User: What chemical problem does this site on the Staphylococcus XRE family transcriptional regulator pose for a minibinder?

Target sequence: MKARPLNYRDRRFMGYRIANFRTNAEETQVQFSSRYKVKSLAVIRWECGENIPKMNVLKQMAIDFNTTVEWILYGEGEKDERSPMDQTKSWNVR

Starting binder: MTPEELFEQAGKELEKAKSEEELINIKDKYQLKIQKLAKGKKRKSLIKMLIVEASVIYGPKIGSMSKDELISQIMDFLKEVLKILQ

Folding the sequences together gives this model.
């Protein structure tokens, strides 16, 4: 699944994806942190890319938002302009 | 409560905060309150974009700014969110 180091660019993109989960759920950082039993400062640092969530948090977050740990960390498997398979085997026929 | 009253209340709470975490929690509370006043999909979406952008901006600043500097930045951010309600 992983093994690739996360440089700061990757952590920034990870943080952006996490912030989108939270804002799409219309949650404060305090509310979001309660999902994972962490302080809101931890969420702040994830969203700016300063810290990476621990693996147990990533696994739960993937479940909560119907995605994968790999997508949260690396954004892999989601971009249409990069892969036809990102269109979910249903192909973008248009 | 009017957007202007929310802004003034936020300023008062920020001045009383005793930690950077408390300041960020106050920002977070008030940005959500303002977001809930937005009507229409366009305004809600614009406010959501600002909230996401703020997550990127304020994270690196925690621990590197004085209390007064962080308060000023938070008030400026809340002003930008309030402009979207107009």
């Amino acid at each position: 699944m992983k093994a690739r180091p996360l440089n700061y660019r990757d952590r920034r993109f990870m943080g952006y994806r996490i912030a989108n989960f939270r804002t799409n759920a219309e949650e404060t950082q305090v509310q979001f942190s309660s999902r994972y039993k962490v302080k809101s400062l931890a969420v702040i640092r994830w969203e700016c890319g300063e810290n990476i969530p621990k693996m147990n948090v990533l696994k739960q977050m993937a479940i909560d938002f119907n995605t994968t740990v790999e997508w949260i960390l690396y954004g892999e498997g989601e971009k249409d302009e990069r892969s036809p398979m990102d269109q979910t085997k249903s192909w973008n026929v248009r | 409560m009017t957007p202007e009253e929310l802004f003034e209340q936020a300023g008062k709470e920020l001045e009383k905060a005793k930690s950077e975490e408390e300041l960020i929690n106050i920002k977070d509370k008030y940005q959500l309150k303002i977001q809930k006043l937005a009507k229409g999909k366009k305004r809600k979406s614009l406010i959501k974009m600002l909230i996401v952008e703020a997550s990127v901006i304020y994270g690196p600043k925690i621990g590197s700014m004085s209390k007064d500097e962080l308060i000023s930045q938070i008030m400026d951010f809340l002003k930008e969110v309030l402009k979207i309600l107009q």

Model: The site mixes small nonpolar patches with charged and polar groups, so a binder must cover the former while finding hydrogen-bond partners for the latter. Binder helix 2 runs along the target's T28, Q29, V30, S40 and I44, while helix 3 meets Y16, A19, R22, T23, E47 and C48. All structures and outcomes here come from computation, not measurement.

User: In binder helix 3, P60 rests against the target's C48. What does P60V do?

Model: The candidate ranks lower than the start. No reliable binding pose emerges, so its contacts are unknown. Valine is also nonpolar, which suggests that proline's ring shape or backbone constraint matters here.

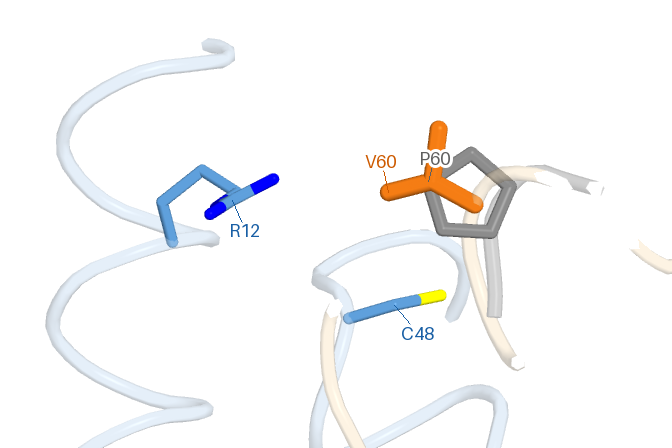
P60V is shown near target R12 and C48, with the old side chain gray, the new one orange and target residues blue. Throughout, dashed lines are the polar contacts of just the one model drawn; some don't hold up in repeat predictions, and the text doesn't count them.

User: What about F7Y, in helix 1, where phenylalanine has no lasting contact with the target?

Model: The ranking is essentially unchanged, and the start remains the working design. Tyrosine makes no lasting contact either, so its added hydroxyl apparently has nothing to engage on the target.

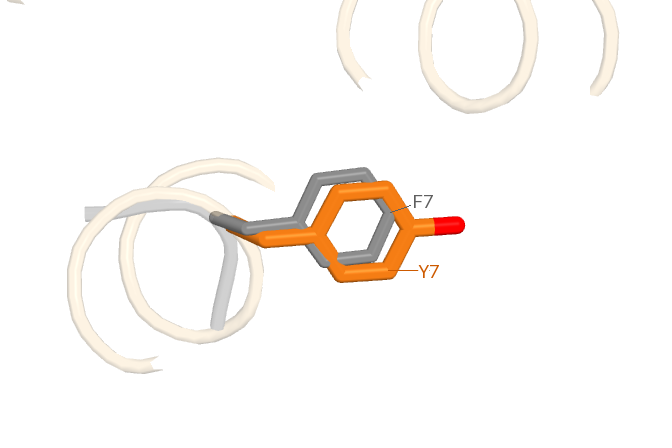
F7Y is shown with the old binder overlaid on the new pose and no target residue close enough to draw.

User: Binder I24, in helix 2, lies against target I44. How does I24V fare?

Model: Predicted affinity stays about level, and the substitution is not kept. The shorter valine only grazes target Q29 and I44, so close packing here seems to contribute little.

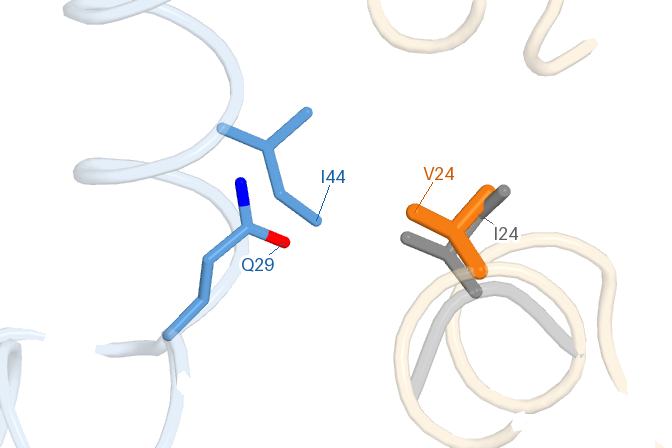
I24V is shown near target Q29 and I44, with the old binder overlaid on the new pose.

User: Binder E21, in helix 2, hydrogen-bonds to target S40 and touches L41, while V52 in helix 3 sits on target Y16 and A19. What happens with E21K/V52I?

Model: The pair is computed to be unfavorable, and the binder's placement becomes uncertain. Lysine reverses a charge and cannot accept the serine's hydrogen bond, while isoleucine may crowd a snug patch. Either could be responsible.

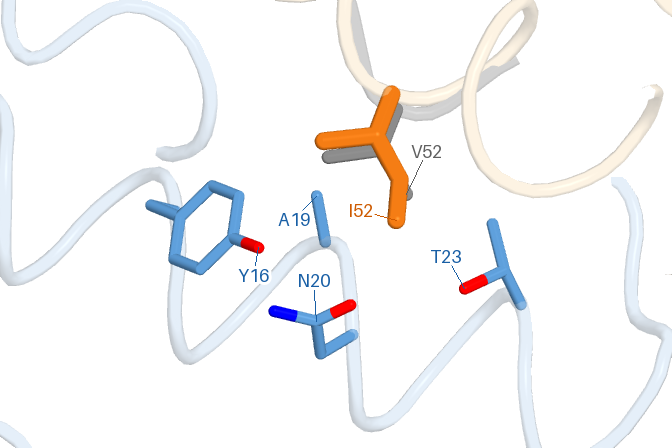
V52I is shown by target Y16, A19, N20 and T23, with the variant overlaid on the earlier design's pose.

User: D28, in binder helix 2, contacts target T28 and Q29 and hydrogen-bonds to the Q29 backbone. And D28E?

Model: It ranks lower, with no dependable pose. The charge is the same, so length is the likely issue: an extra methylene could carry the carboxylate past the backbone it needs to meet.

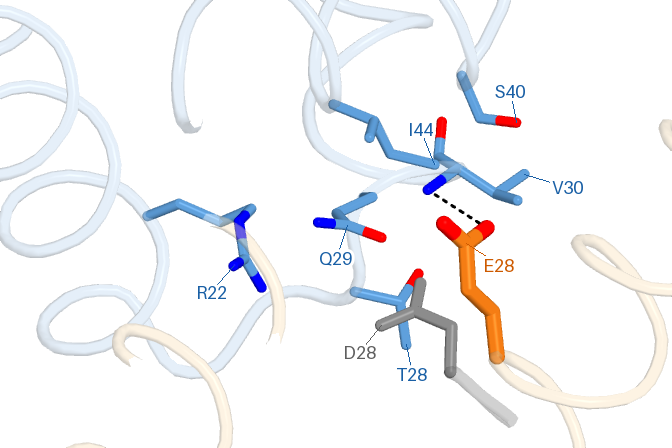
D28E is shown among target R22, T28, Q29, V30, S40 and I44.

User: K41, in a binder loop, has no persistent target contact. What does K41H do?

Model: The modelled interface improves, and this candidate becomes the working design. Histidine makes no persistent contact either, but other contacts shift. Binder K27 gains a hydrogen bond to target Q29, and binder Q35 settles against target T23 and bonds to its backbone. Meanwhile binder E21 loses its bond to target S40, and binder I24 and N25 loosen from target I44 and V30. The effect seems indirect, perhaps through the loop's conformation.

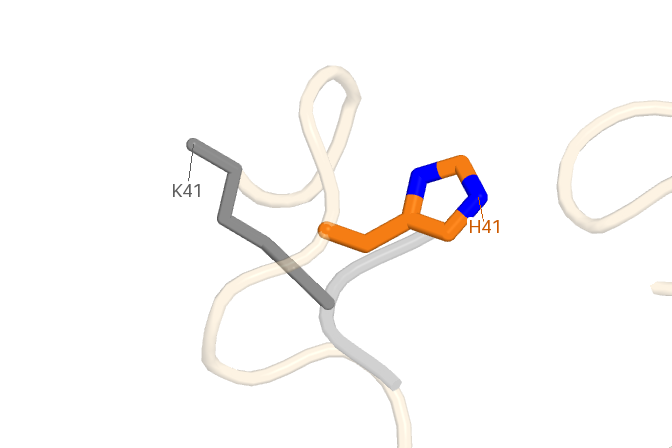
K41H is shown with no target residue close enough to draw.

User: So Q35, in helix 2, now holds target T23, and E53 in helix 3 leans on target Y16. How does Q35W/E53G compare?

Model: Predicted affinity is lower. Tryptophan lies against target T23 and E26 without the backbone bond, and glycine loses Y16. Binder E21 engages target S40 and L41, but binder K27, D28 and K48 lose hydrogen bonds to target Q29, V30 and T23, respectively. The lost polar contacts may be the cost, or glycine may loosen the helix; the pair cannot be separated.

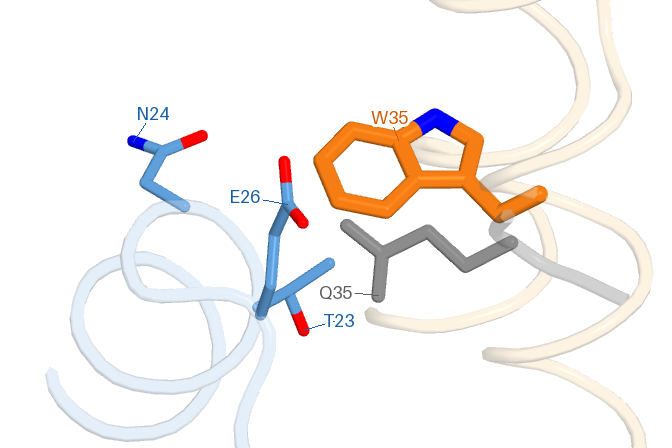
Q35W is shown beside target T23, N24 and E26.

User: Consider E53M/S55D. Binder E53 touches target Y16, and S55, also in helix 3, hydrogen-bonds to target R22 and E47.

Model: The modelled interface deteriorates sharply, and no trustworthy pose remains. Serine's hydroxyl can both donate and accept hydrogen bonds, which suits oppositely charged neighbors. Aspartate might suit R22 but would probably repel E47. Methionine could also share the blame.

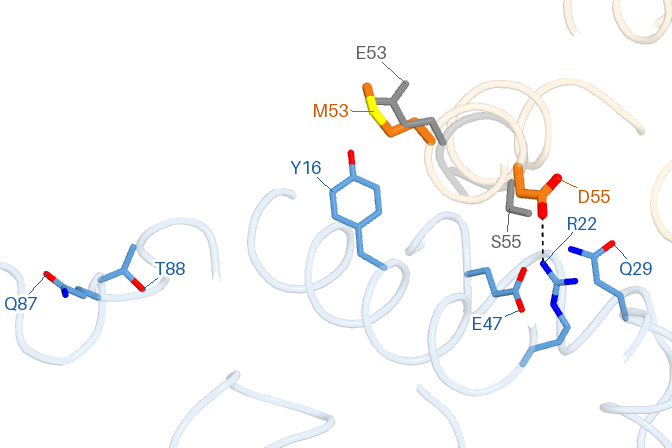
S55D and E53M are shown with target Y16, R22, Q29, E47, Q87 and T88.

User: In binder helix 2, I24 now just brushes target I44, and L32 rests on target E26 and T28. What about I24M/L32F?

Model: This candidate ranks lower and has no well-defined pose. A rigid aromatic ring may fit poorly against that target loop, though methionine's longer reach is an equally untested explanation.

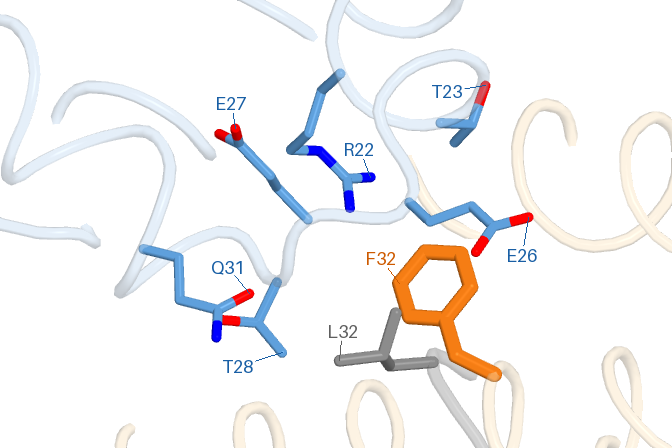
L32F is shown near target R22, T23, E26, E27, T28 and Q31.

User: In the working design, D28 touches target T28 and Q29 and bonds to the backbones of both Q29 and V30. What does D28S do?

Model: The modelled interaction gets weaker. Serine keeps T28 and the Q29 backbone bond but misses V30. Binder I24 regains target I44, yet binder I62 loses it, and binder S55 loses its bond to target R22 and its packing against E47. With glutamate also unfavorable, the site seems to want both aspartate's length and its two acceptor oxygens.

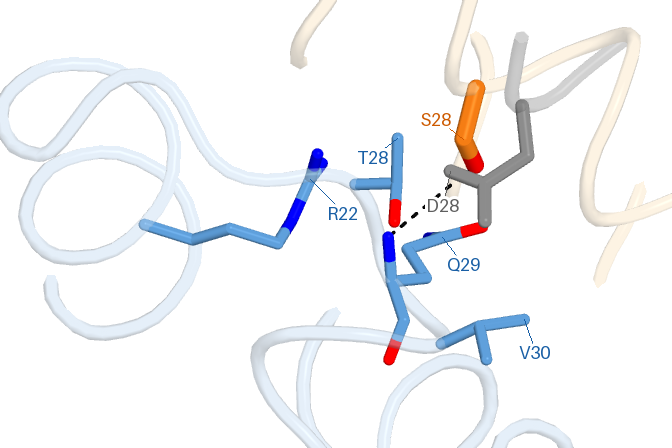
D28S is shown with target R22, T28, Q29 and V30.

User: N25, in binder helix 2, has only a glancing contact with target V30. How does N25L turn out?

Model: Predicted affinity is much higher, and N25L joins K41H in the working design. Leucine still only grazes V30, and binder E53 loses its contact with target Y16, so the contacts do not explain the gain. Leucine favors helices more than asparagine does and may better suit a nonpolar neighbor, but both reasons are conjecture.

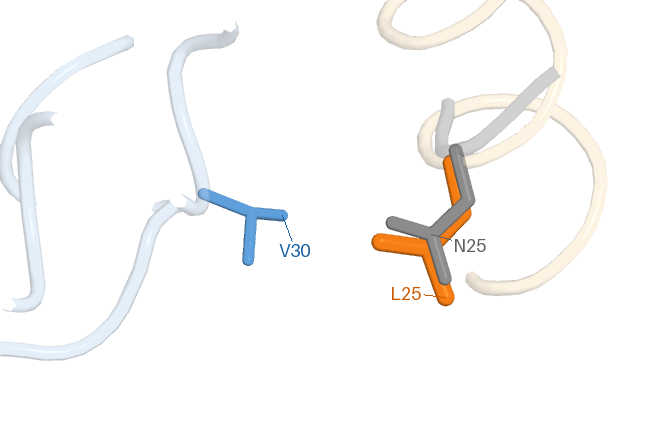
N25L is shown next to target V30.

User: Binder V56, in helix 3, sits against target R12 and Y16. What comes of V56Y?

Model: It is computed to be unfavorable. Tyrosine keeps R12 but loses Y16, and the neighboring binder S55 loses its bond to target R22, although binder I62 picks up target L41. The large ring probably displaces this stretch of helix.

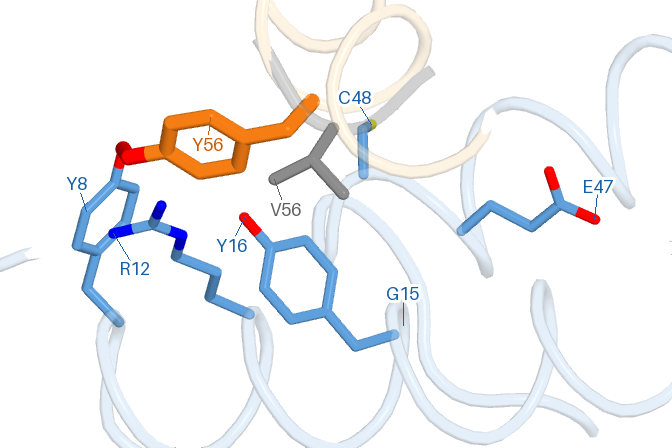
V56Y is shown among target Y8, R12, G15, Y16, E47 and C48.

User: Binder L25 skims target V30, and K39, in a binder loop, forms a salt bridge with target E26. What about L25D/K39I?

Model: The candidate ranks far lower, and its position on the target is unresolved. Aspartate puts a charge where leucine was favorable, and isoleucine cannot form the salt bridge. Both are plausible costs, in unknown proportion.

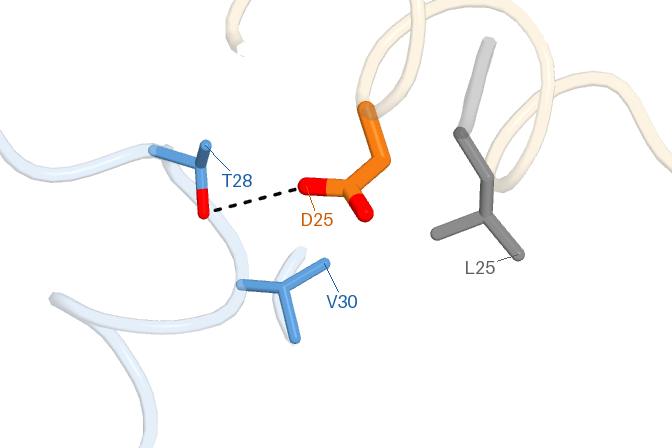
L25D is shown near target T28 and V30.

User: With L25 present, binder D28 still touches target T28 and Q29 and bonds to the Q29 and V30 backbones. How does D28S fare in this setting?

Model: The modelled interaction gets much weaker, this time without a credible pose. Serine is unfavorable in both backgrounds, which supports the inference that aspartate anchors helix 2 to the target backbone.

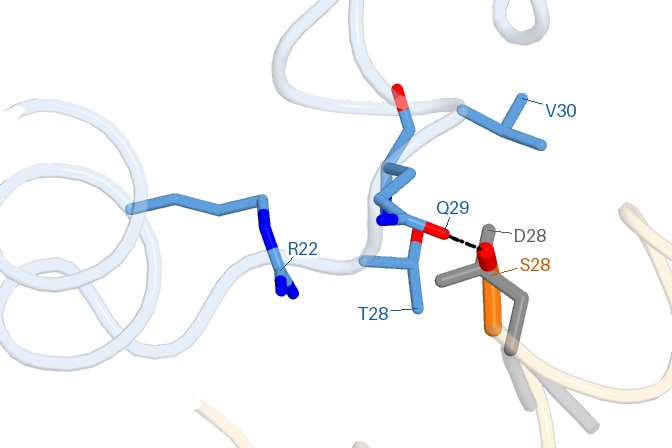
D28S is shown beside target R22, T28, Q29 and V30.

User: Binder L32 lies on target E26 and T28, while L46 in helix 3 has no stable target contact. What does L32G/L46W do?

Model: The modelled interface deteriorates. Glycine hardly reaches T28, and tryptophan finds no stable contact. Binder K44 gains a salt bridge to target E26, but binder K48 loses its hydrogen bond to target T23. Losing leucine's packing is a likely cost, though tryptophan could also disturb the binder's fold.

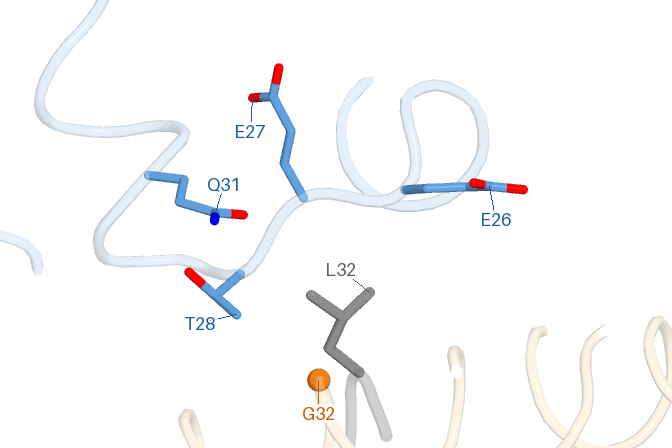
L32G is shown with target E26, E27, T28 and Q31.

User: Binder E53 no longer makes a steady contact with the target. What happens with E53R?

Model: Predicted affinity is much lower, and no convincing pose is found. There is no lost target contact to explain this. The charge reversal might upset the binder's own interactions or repel basic target residues. Glycine and methionine here also appear in lower-ranking candidates, though only alongside other substitutions.

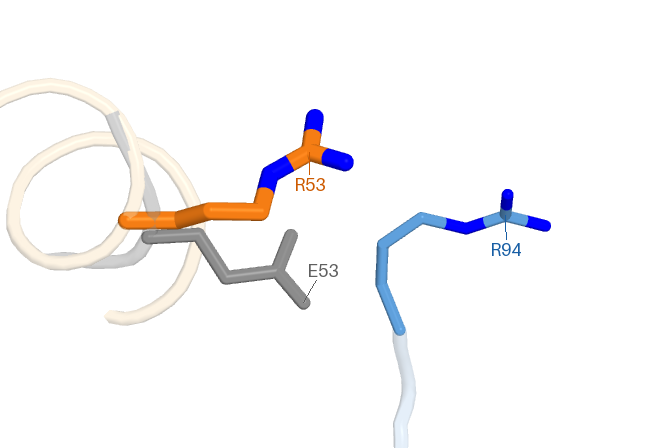
E53R is shown near target R94, with the variant overlaid on the earlier design's pose.

User: Binder I24 lightly touches target I44, and I47 in helix 3 has no regular target contact. How does I24V/I47V do?

Model: It ranks higher, and both substitutions enter the working design. V24 still only brushes I44, and V47 has no regular contact, so the interface offers no clear reason. I24V alone is neutral in the starting binder, which hints at I47V, but the background differs and neither can take sole credit.

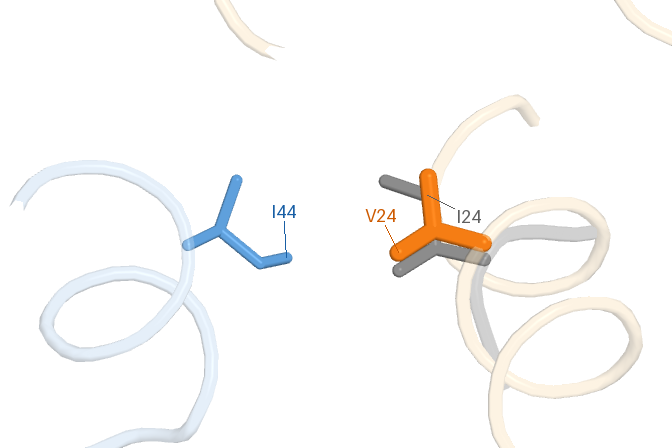
I24V is shown beside target I44.

User: Which design is best overall, and what does this target want from a binder?

Model: The best carries I24V/N25L/K41H/I47V. It ranks far higher than the start, and its interface is predicted with confidence.

Final binder: MTPEELFEQAGKELEKAKSEEELVLIKDKYQLKIQKLAKGHKRKSLVKMLIVEASVIYGPKIGSMSKDELISQIMDFLKEVLKILQ

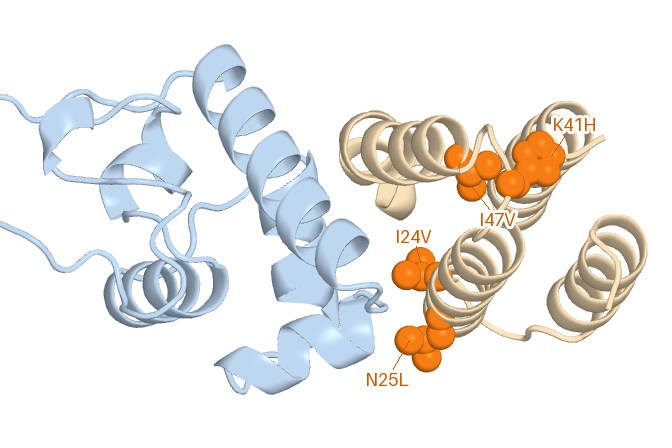
The final complex shows the target in pale blue, the binder in pale orange and the side chains that differ from the start as orange spheres.

In binder helix 2, the predictions favor aspartate at 28 to meet the target's Q29 and V30 backbones, and leucine at 25 near V30. The modelled interface also uses binder L32 against target E26, E27 and T28, and polar links from binder K27 to target Q29, Q35 to the T23 backbone, and loop residue K39 to E26.

In helix 3, they favor compact side chains: V52 on target Y16, A19, N20 and T23, V56 on Y16, P60 on C48, and the S55 hydroxyl between R22 and E47. Binder K48 adds hydrogen bonds to target N20, T23 and N24. Support is firmest for binder positions 25, 28, 56 and 60, each changed singly. The retained substitutions make little or no direct contact, so positions outside the main interface deserve attention too.

The predictions argue against lengthening or shortening binder D28, or placing tyrosine at 56, valine at 60 or arginine at 53. More tentatively, since the evidence comes from pairs, they disfavor an acid at 25 or 55, an aromatic ring or glycine at 32, and giving up the polar side chains at 35 and 39.